A binder for this site on RusA, a crossover junction endodeoxyribonuclease from Bakolyvirus, faces a surface of mixed chemistry. Its strands display aromatic and aliphatic side chains among polar and charged ones, with a helix and charged loops alongside. Covering such a surface displaces water, and each polar group that loses water needs a new partner.

Target sequence: MLEFRSYTVPYPPSVNRIWRAVEGRVVLSKVGRDYYRKAEAHVLKPGRVPPAITGCCVVWVRLWMPDNRARDIDNPIKVLFDLLTRCKVWVDDSQVDELHVSRARDENGGRVDIIVQYN

Starting binder, a 123-residue nanobody: DVQLVESGGGLVQPGGSLRLSCAASGFTVGDATMGWFRQAPGKEREFIGAIFPNSRSPFYAISEKGRFTISRDNSKNTLYLQMNSLRPEDTAVYYCAKIPNLPRPSSEDRIYWGQGTLVTVSS

Residues are numbered sequentially along each chain, without an antibody numbering scheme. Each step mutated the binder and was compared with the baseline, the best design up to that point. All structures and changes in binding were predicted by computation, and none was confirmed by measurement.

## Step 1: Pro103Leu

When Pro103Leu was applied, binding was predicted to persist about unchanged. In the binder's CDR3 loop, proline had rested against target His42, Val43, Leu44 and Lys45, whereas leucine only grazed His42 and Lys45. New contacts elsewhere, including a hydrogen bond from binder Ser55 to target Arg111, may have compensated. The baseline kept its proline.

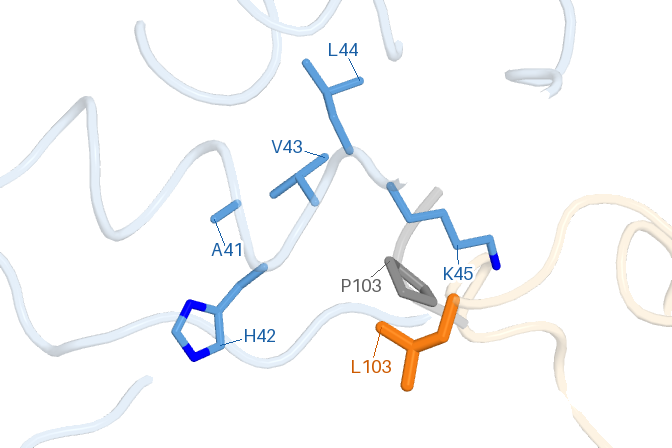
Pro103Leu beside target residues Ala41 to Lys45, with the old side chain gray, the new one orange and the target's residues blue. Here and below, any dashes link polar atoms that lie close in one sampled model; the text follows the consensus of the predictions, so the two can differ.

## Step 2: Phe52Asn, Phe59Leu and Arg104Met

With Phe52Asn, Phe59Leu and Arg104Met, predicted affinity fell sharply, and the binder could no longer be placed reliably on the target. In CDR2, Phe52 had covered target Ser6, Asp113, Ile114 and Ile115, while Phe59 had covered target Trp60, Val61, Arg62 and Ile115. Arg104 in CDR3 had scarcely reached target Lys45. Removing both rings plausibly undermined the hydrophobic packing, though no single mutation could be blamed. All were discarded.

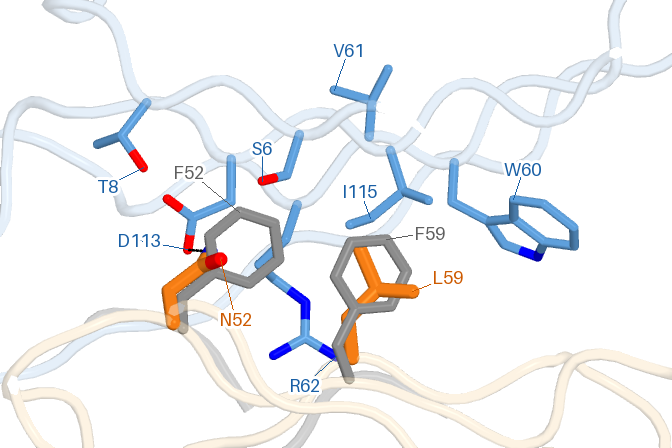
Phe59Leu and Phe52Asn, with target residues including Ser6, Trp60, Arg62, Asp113 and Ile115.

## Step 3: Arg104Lys

Grafting Arg104Lys onto the baseline left its modelled grip about the same. Arginine had only brushed target Lys45, and lysine made no lasting contact. The exchange preserved a positive charge at the fringe of the interface, where little seemed to be at stake. It was not adopted.

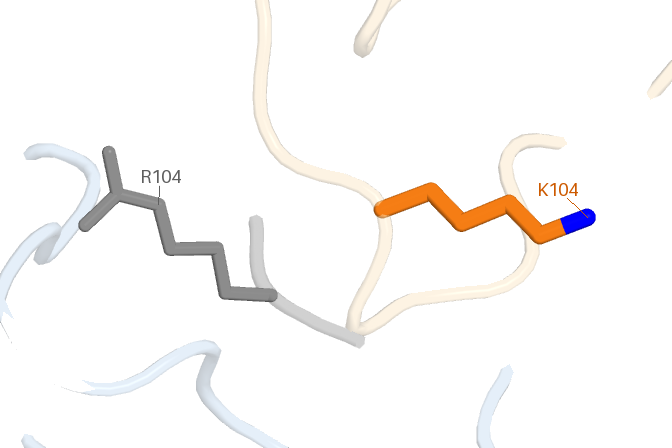
Arg104Lys, with the old binder laid onto the new pose and no target residue near enough to draw.

## Step 4: Thr33Leu, Asn54Asp and Ile111Val

Computed affinity following Thr33Leu, Asn54Asp and Ile111Val turned out far lower. In CDR1, Leu33 lost threonine's hydrogen bond and close fit to target Ser6, and the bond between the backbones of binder Pro100 and that serine disappeared. Binder Asp54 lay loosely by target Glu107 and Asn108, while binder Val111 still met target Phe4. The bulkier leucine may have disturbed the backbone pairing, but it was not tested alone. The baseline stood.

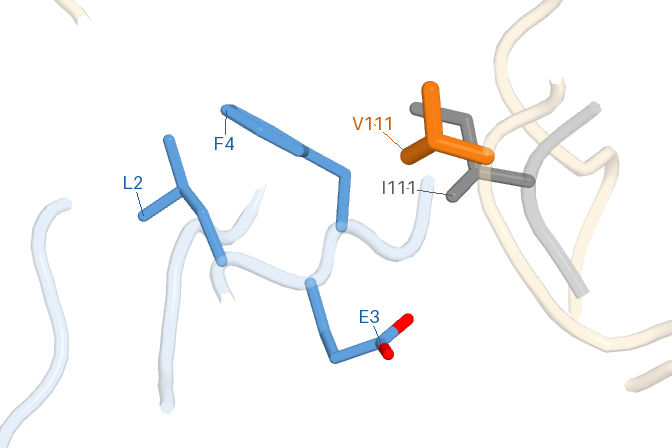
Ile111Val beside target Leu2, Glu3 and Phe4.

## Step 5: Pro103Ser

Against the baseline, Pro103Ser was predicted to bind more strongly. Where proline had lain along target His42 to Lys45, serine settled against target Tyr7, Thr8 and His42 and hydrogen-bonded to the backbones of the latter two. A small hydroxyl side chain can satisfy backbone groups as those of proline and leucine cannot, which probably outweighed the lost salt bridge between binder Asp109 and target Arg48. Ser103 entered the baseline.

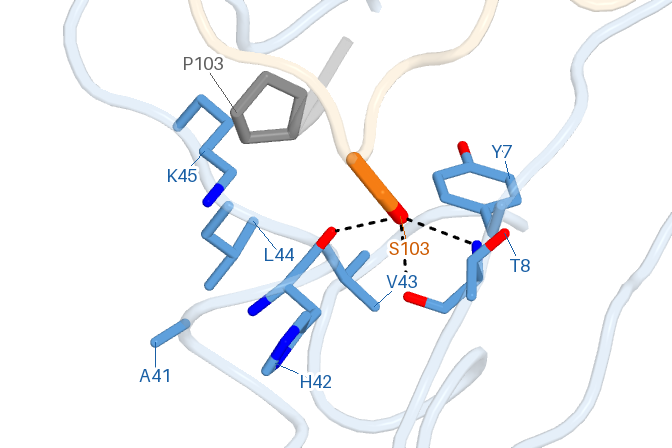
Pro103Ser with target Tyr7, Thr8 and Ala41 to Lys45.

## Step 6: Asn54Tyr, Pro100Thr and Ile111Arg

Predicted binding after Asn54Tyr, Pro100Thr and Ile111Arg was far worse than the baseline's. Binder Tyr54 gained a backbone hydrogen bond to target Asn108, and Thr100 preserved proline's bonds to target Ser6. In CDR3, Arg111 exchanged isoleucine's packing on target Phe4 for a salt bridge to target Glu3. An exposed ion pair may be poor payment for nonpolar contact, and losing proline may have loosened the loop. These effects were not separated, and the set was dropped.

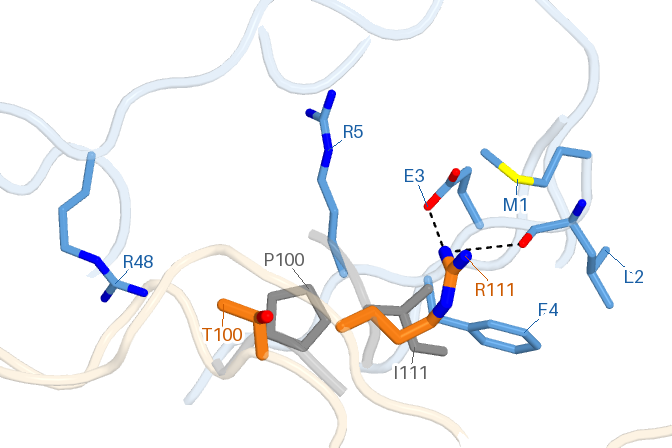
Pro100Thr and Ile111Arg with target Met1 to Arg5 and Arg48.

## Step 7: Asn101Phe

When Asn101Phe was applied, the hold on the target was expected to strengthen. This CDR3 asparagine had hardly reached target Ser6, Tyr7 and Thr8, whereas phenylalanine lay against all of them. Its broad ring probably buried more of the strand without adding polar groups in need of partners. Phe101 was carried forward alongside Ser103.

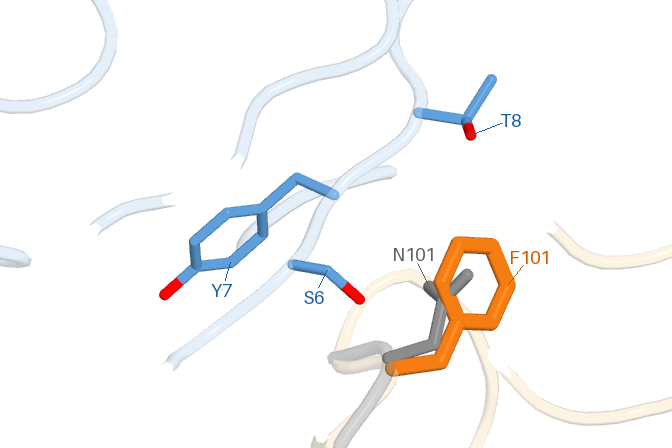
Asn101Phe beside target Ser6, Tyr7 and Thr8.

## Step 8: Leu102Phe, Ser103Asn and Asp109Leu

With Leu102Phe, Ser103Asn and Asp109Leu, all in CDR3, modelled affinity stayed roughly where it was. Phe102 retained leucine's contacts with target Arg5, Tyr7 and Pro50 and added Arg48. Binder Asn103 kept the hydrogen bond to target Thr8 but traded the one to His42 for one to Lys45. Binder Leu109 met target Pro50, as aspartate had. Extra backbone bonds to target Arg48 brought no evident net benefit, and the baseline was retained.

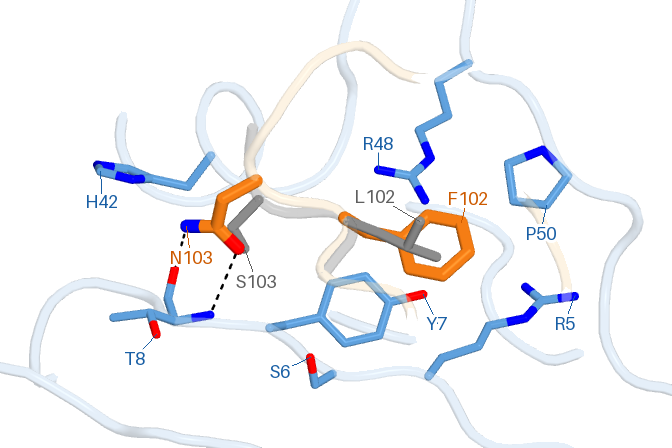
Leu102Phe and Ser103Asn with target Arg5 to Thr8, His42, Arg48 and Pro50.

## Step 9: Phe52Val

Placing Phe52Val on the baseline left its predicted grip essentially unchanged. Valine gave up the ring's contact with target Ser6 but still sat against target Asp113 and Ile115, while nearby CDR2 hydrogen bonds rearranged. A smaller nonpolar side chain apparently sufficed here. With no advantage to the exchange, Phe52 stayed.

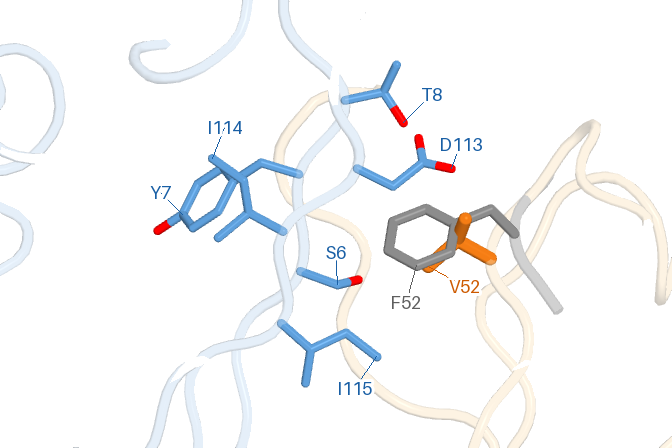
Phe52Val with target Ser6 to Thr8 and Asp113 to Ile115.

## Step 10: Thr33Val, Arg104Asp and Pro105Ala

Predicted affinity following Thr33Val, Arg104Asp and Pro105Ala came out higher. Binder Val33 stayed against target Ser6 without threonine's hydrogen bond, and Ala105 kept proline's contact with target Lys45. Binder Asp104 and Leu102 both gained backbone hydrogen bonds to target Arg48, and binder Arg56 formed a salt bridge with target Glu107.

Replacing a positive charge with a negative one may have suited the target's basic Lys45 and Arg48, although the aspartate made no salt bridge. The mutations joined the baseline together, and the credit could not be divided.

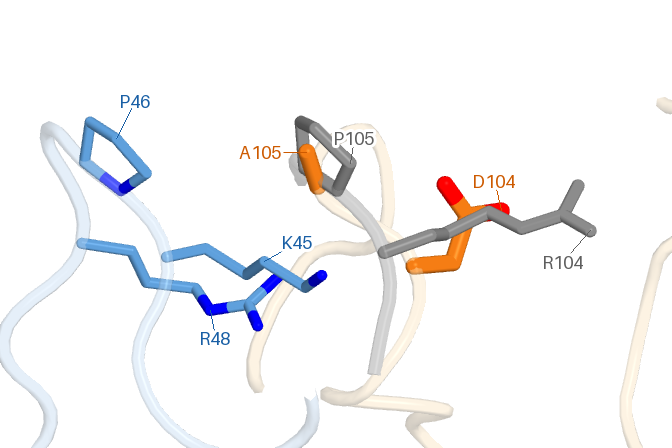
Pro105Ala and Arg104Asp beside target Lys45, Pro46 and Arg48.

## Step 11: Arg56Lys

Compared with the baseline, Arg56Lys was about equivalent in computed binding. The CDR2 arginine's salt bridge to target Glu107 vanished, and lysine found no stable partner. That bridge therefore seemed to contribute little, as is common where water competes for the charges. Arg56 remained.

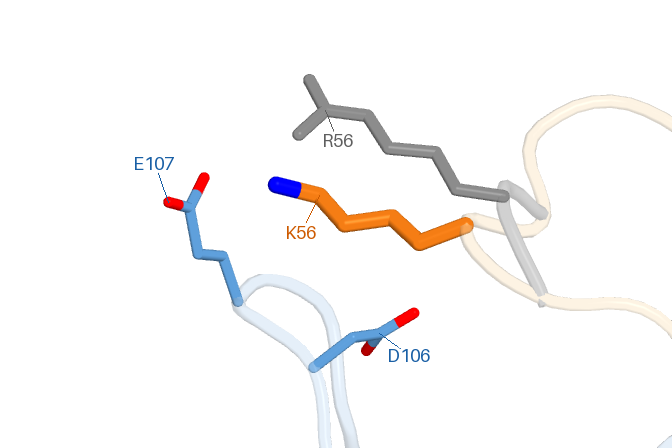
Arg56Lys with target Asp106 and Glu107.

## Step 12: Phe52Arg

Modelled binding after Phe52Arg was worse than the baseline's. Arginine formed a salt bridge with target Asp113 and hydrogen bonds to target Thr8 and the Tyr7 backbone, but it lost the ring's packing on target Ser6 and Ile115. Binder Val33 also parted from Ser6. Since valine at position 52 had kept the Ile115 contact and been tolerated, the likely costs were uncovering that residue and stripping water from a charge. The mutation was rejected.

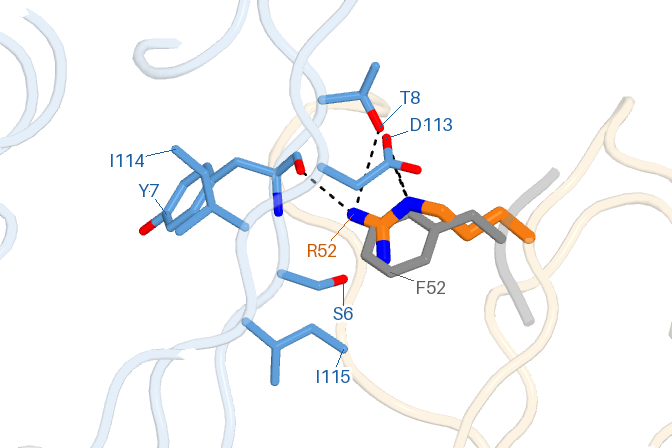
Phe52Arg with target Ser6 to Thr8 and Asp113 to Ile115.

## Step 13: Ser57Trp, Pro58Asp and Ser103Asn

When Ser57Trp, Pro58Asp and Ser103Asn were applied, binding was predicted to weaken. In CDR2, Trp57 made less contact with target Trp64 than serine had, and Asp58 bridged to target Arg62 but approached the like charge of target Asp113. Binder Asn103 kept the bond to target Thr8 and lost those to His42 and Lys45. Asparagine had also appeared in the neutral step 8, which cast some suspicion on the CDR2 pair without isolating it. None was kept.

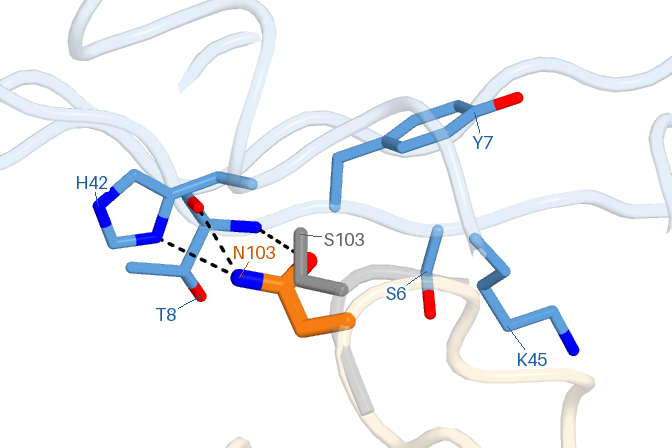
Ser103Asn with target Ser6 to Thr8, His42 and Lys45.

## Step 14: Leu102Asp, Ser107Gln and Asp109Ile

With Leu102Asp, Ser107Gln and Asp109Ile, computed affinity dropped steeply. Binder Asp102 held the backbone bond to target Ser6 but lost leucine's packing against target Arg5, Tyr7 and Arg48. Binder Gln107 lost a backbone bond to that same Arg48, and Ile109 exchanged a salt bridge to target Arg5 for contact with target Pro50. A short carboxylate was probably a poor substitute for leucine even among arginines, though the other mutations may have contributed. The baseline was unchanged.

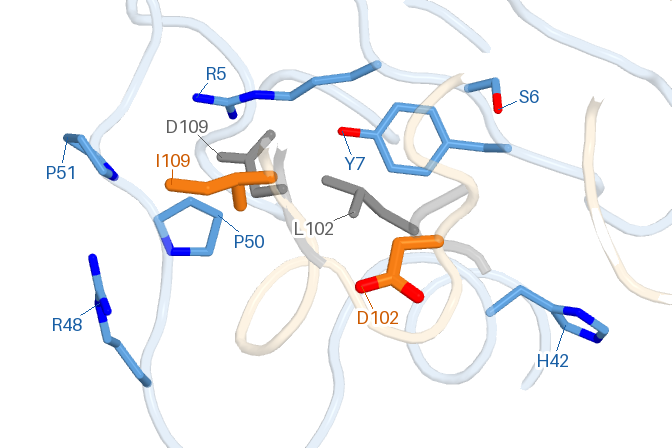
Leu102Asp and Asp109Ile with target residues including Arg5, Tyr7, Arg48 and Pro50.

## Step 15: Leu102Gly

Grafting Leu102Gly onto the baseline loosened its predicted grip. Glycine preserved the backbone bond to target Ser6 but had no side chain to lay against target Arg5, Tyr7 and Arg48. Neighbouring binder Ser103 also lost its hold on target Tyr7 and Thr8. This single mutation suggested that leucine both supplied packing and steadied the loop, and Leu102 was retained.

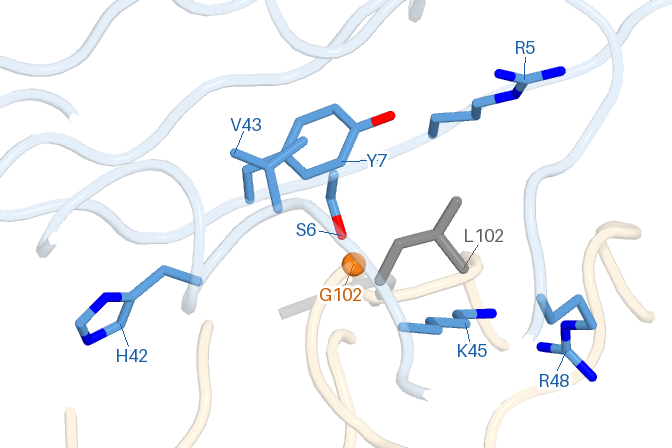
Leu102Gly with target residues including Arg5, Ser6, Tyr7, His42 and Arg48.

## Step 16: Pro58Tyr

Modelled affinity following Pro58Tyr turned out about the same. Proline had only skimmed target Arg62, and tyrosine bonded to it through the binder's backbone, while the bridge from binder Arg56 to target Glu107 was lost. The added ring found no surface to cover, which may explain the indifference. The baseline kept Pro58.

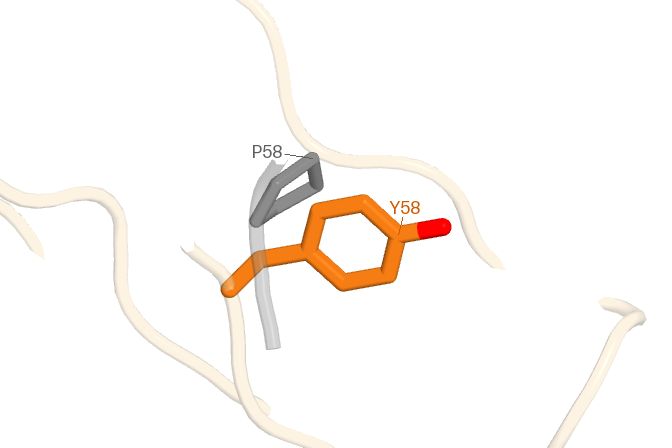
Pro58Tyr, with no target residue close enough to be drawn.

## Step 17: Ser55Gly, Arg56Lys and Phe101Asn

Against the baseline, the combination of Ser55Gly, Arg56Lys and Phe101Asn was predicted to be weaker. Binder position 55 remained marginal beside target Trp64 and Arg111, and Lys56 lost the bridge to target Glu107. Binder Asn101 gave up the ring's close fit along target Ser6, Tyr7 and Thr8. Steps 7 and 11 pointed to the missing ring as the likeliest cause. The set was not adopted.

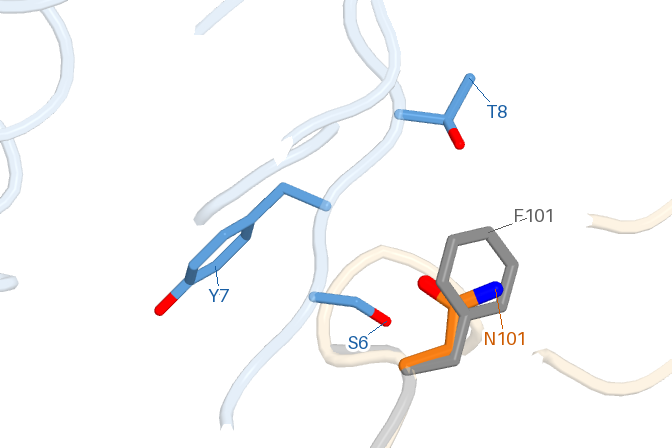
Phe101Asn beside target Ser6, Tyr7 and Thr8.

## Step 18: Phe101Asn

Computed binding after Phe101Asn alone was worse than the baseline's. Asparagine made only glancing contact with target Ser6 and Tyr7, and packing was also lost between binder Pro100 and target Phe4 and between binder Leu102 and target Arg48. Removing the ring was thus enough to incur a predicted loss, perhaps partly because it helped seat its neighbours. Phe101 stayed.

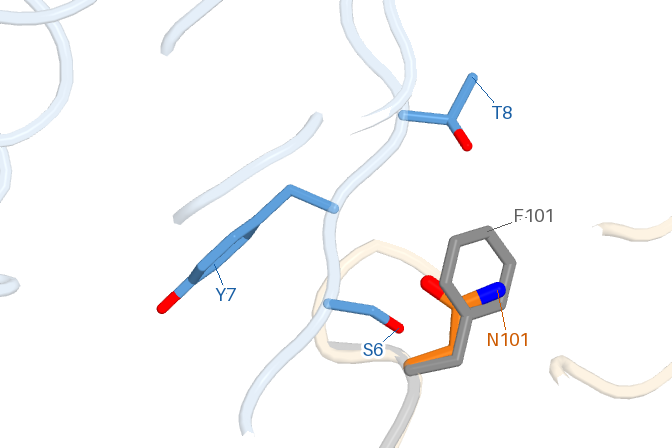
Phe101Asn as a single mutation, with target Ser6, Tyr7 and Thr8.

## The resulting design and the site's preferences

The best design overall came from step 10 and carried Thr33Val, Asn101Phe, Pro103Ser, Arg104Asp and Pro105Ala. It was predicted to bind far better than the start, and its interface was modelled with confidence.

Final sequence: DVQLVESGGGLVQPGGSLRLSCAASGFTVGDAVMGWFRQAPGKEREFIGAIFPNSRSPFYAISEKGRFTISRDNSKNTLYLQMNSLRPEDTAVYYCAKIPFLSDASSEDRIYWGQGTLVTVSS

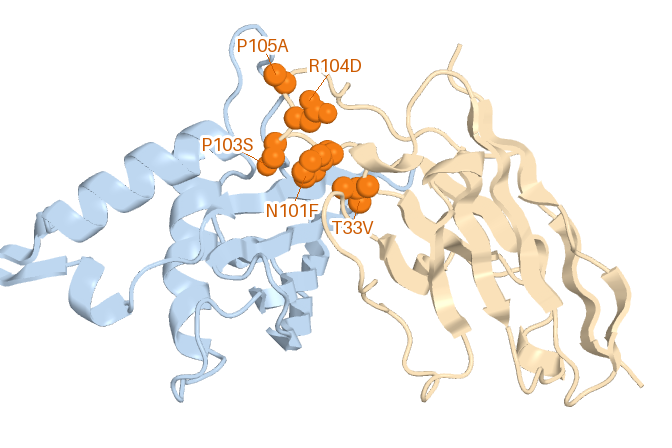
The whole final complex, with the target pale blue, the binder pale orange and the side chains that differ from the start as orange spheres.

The predictions favored a CDR3 that paired its backbone with target Ser6 through binder positions 100 and 102 and covered that strand with side chains. Single mutations supported phenylalanine at 101, the nonpolar bulk of leucine at 102, and serine at 103 to reach the backbones of target Thr8 and His42. Binder Val33, Asp104 and Ala105 were favored as a group.

The target's hydrophobic patch of Phe4, Trp60 and Ile115 was covered by binder Phe37 and Phe47 from the framework, together with Phe52, Phe59 and Ile111. Position 52 appeared to need a nonpolar side chain, with valine serving about as well as phenylalanine. Evidence for 59 and 111 came only from combined mutations, and the framework rings were never varied. The salt bridge from binder Arg56 appeared dispensable.

The predictions disfavored arginine at binder position 52, asparagine at 101 and glycine at 102. The largest predicted losses came from combinations that removed both CDR2 phenylalanines, put a charge at 102 or 111, or included leucine at 33. New salt bridges did not rescue variants that surrendered nonpolar contact, so the favored binder kept that packing intact and directed a small polar side chain at the target's exposed backbone.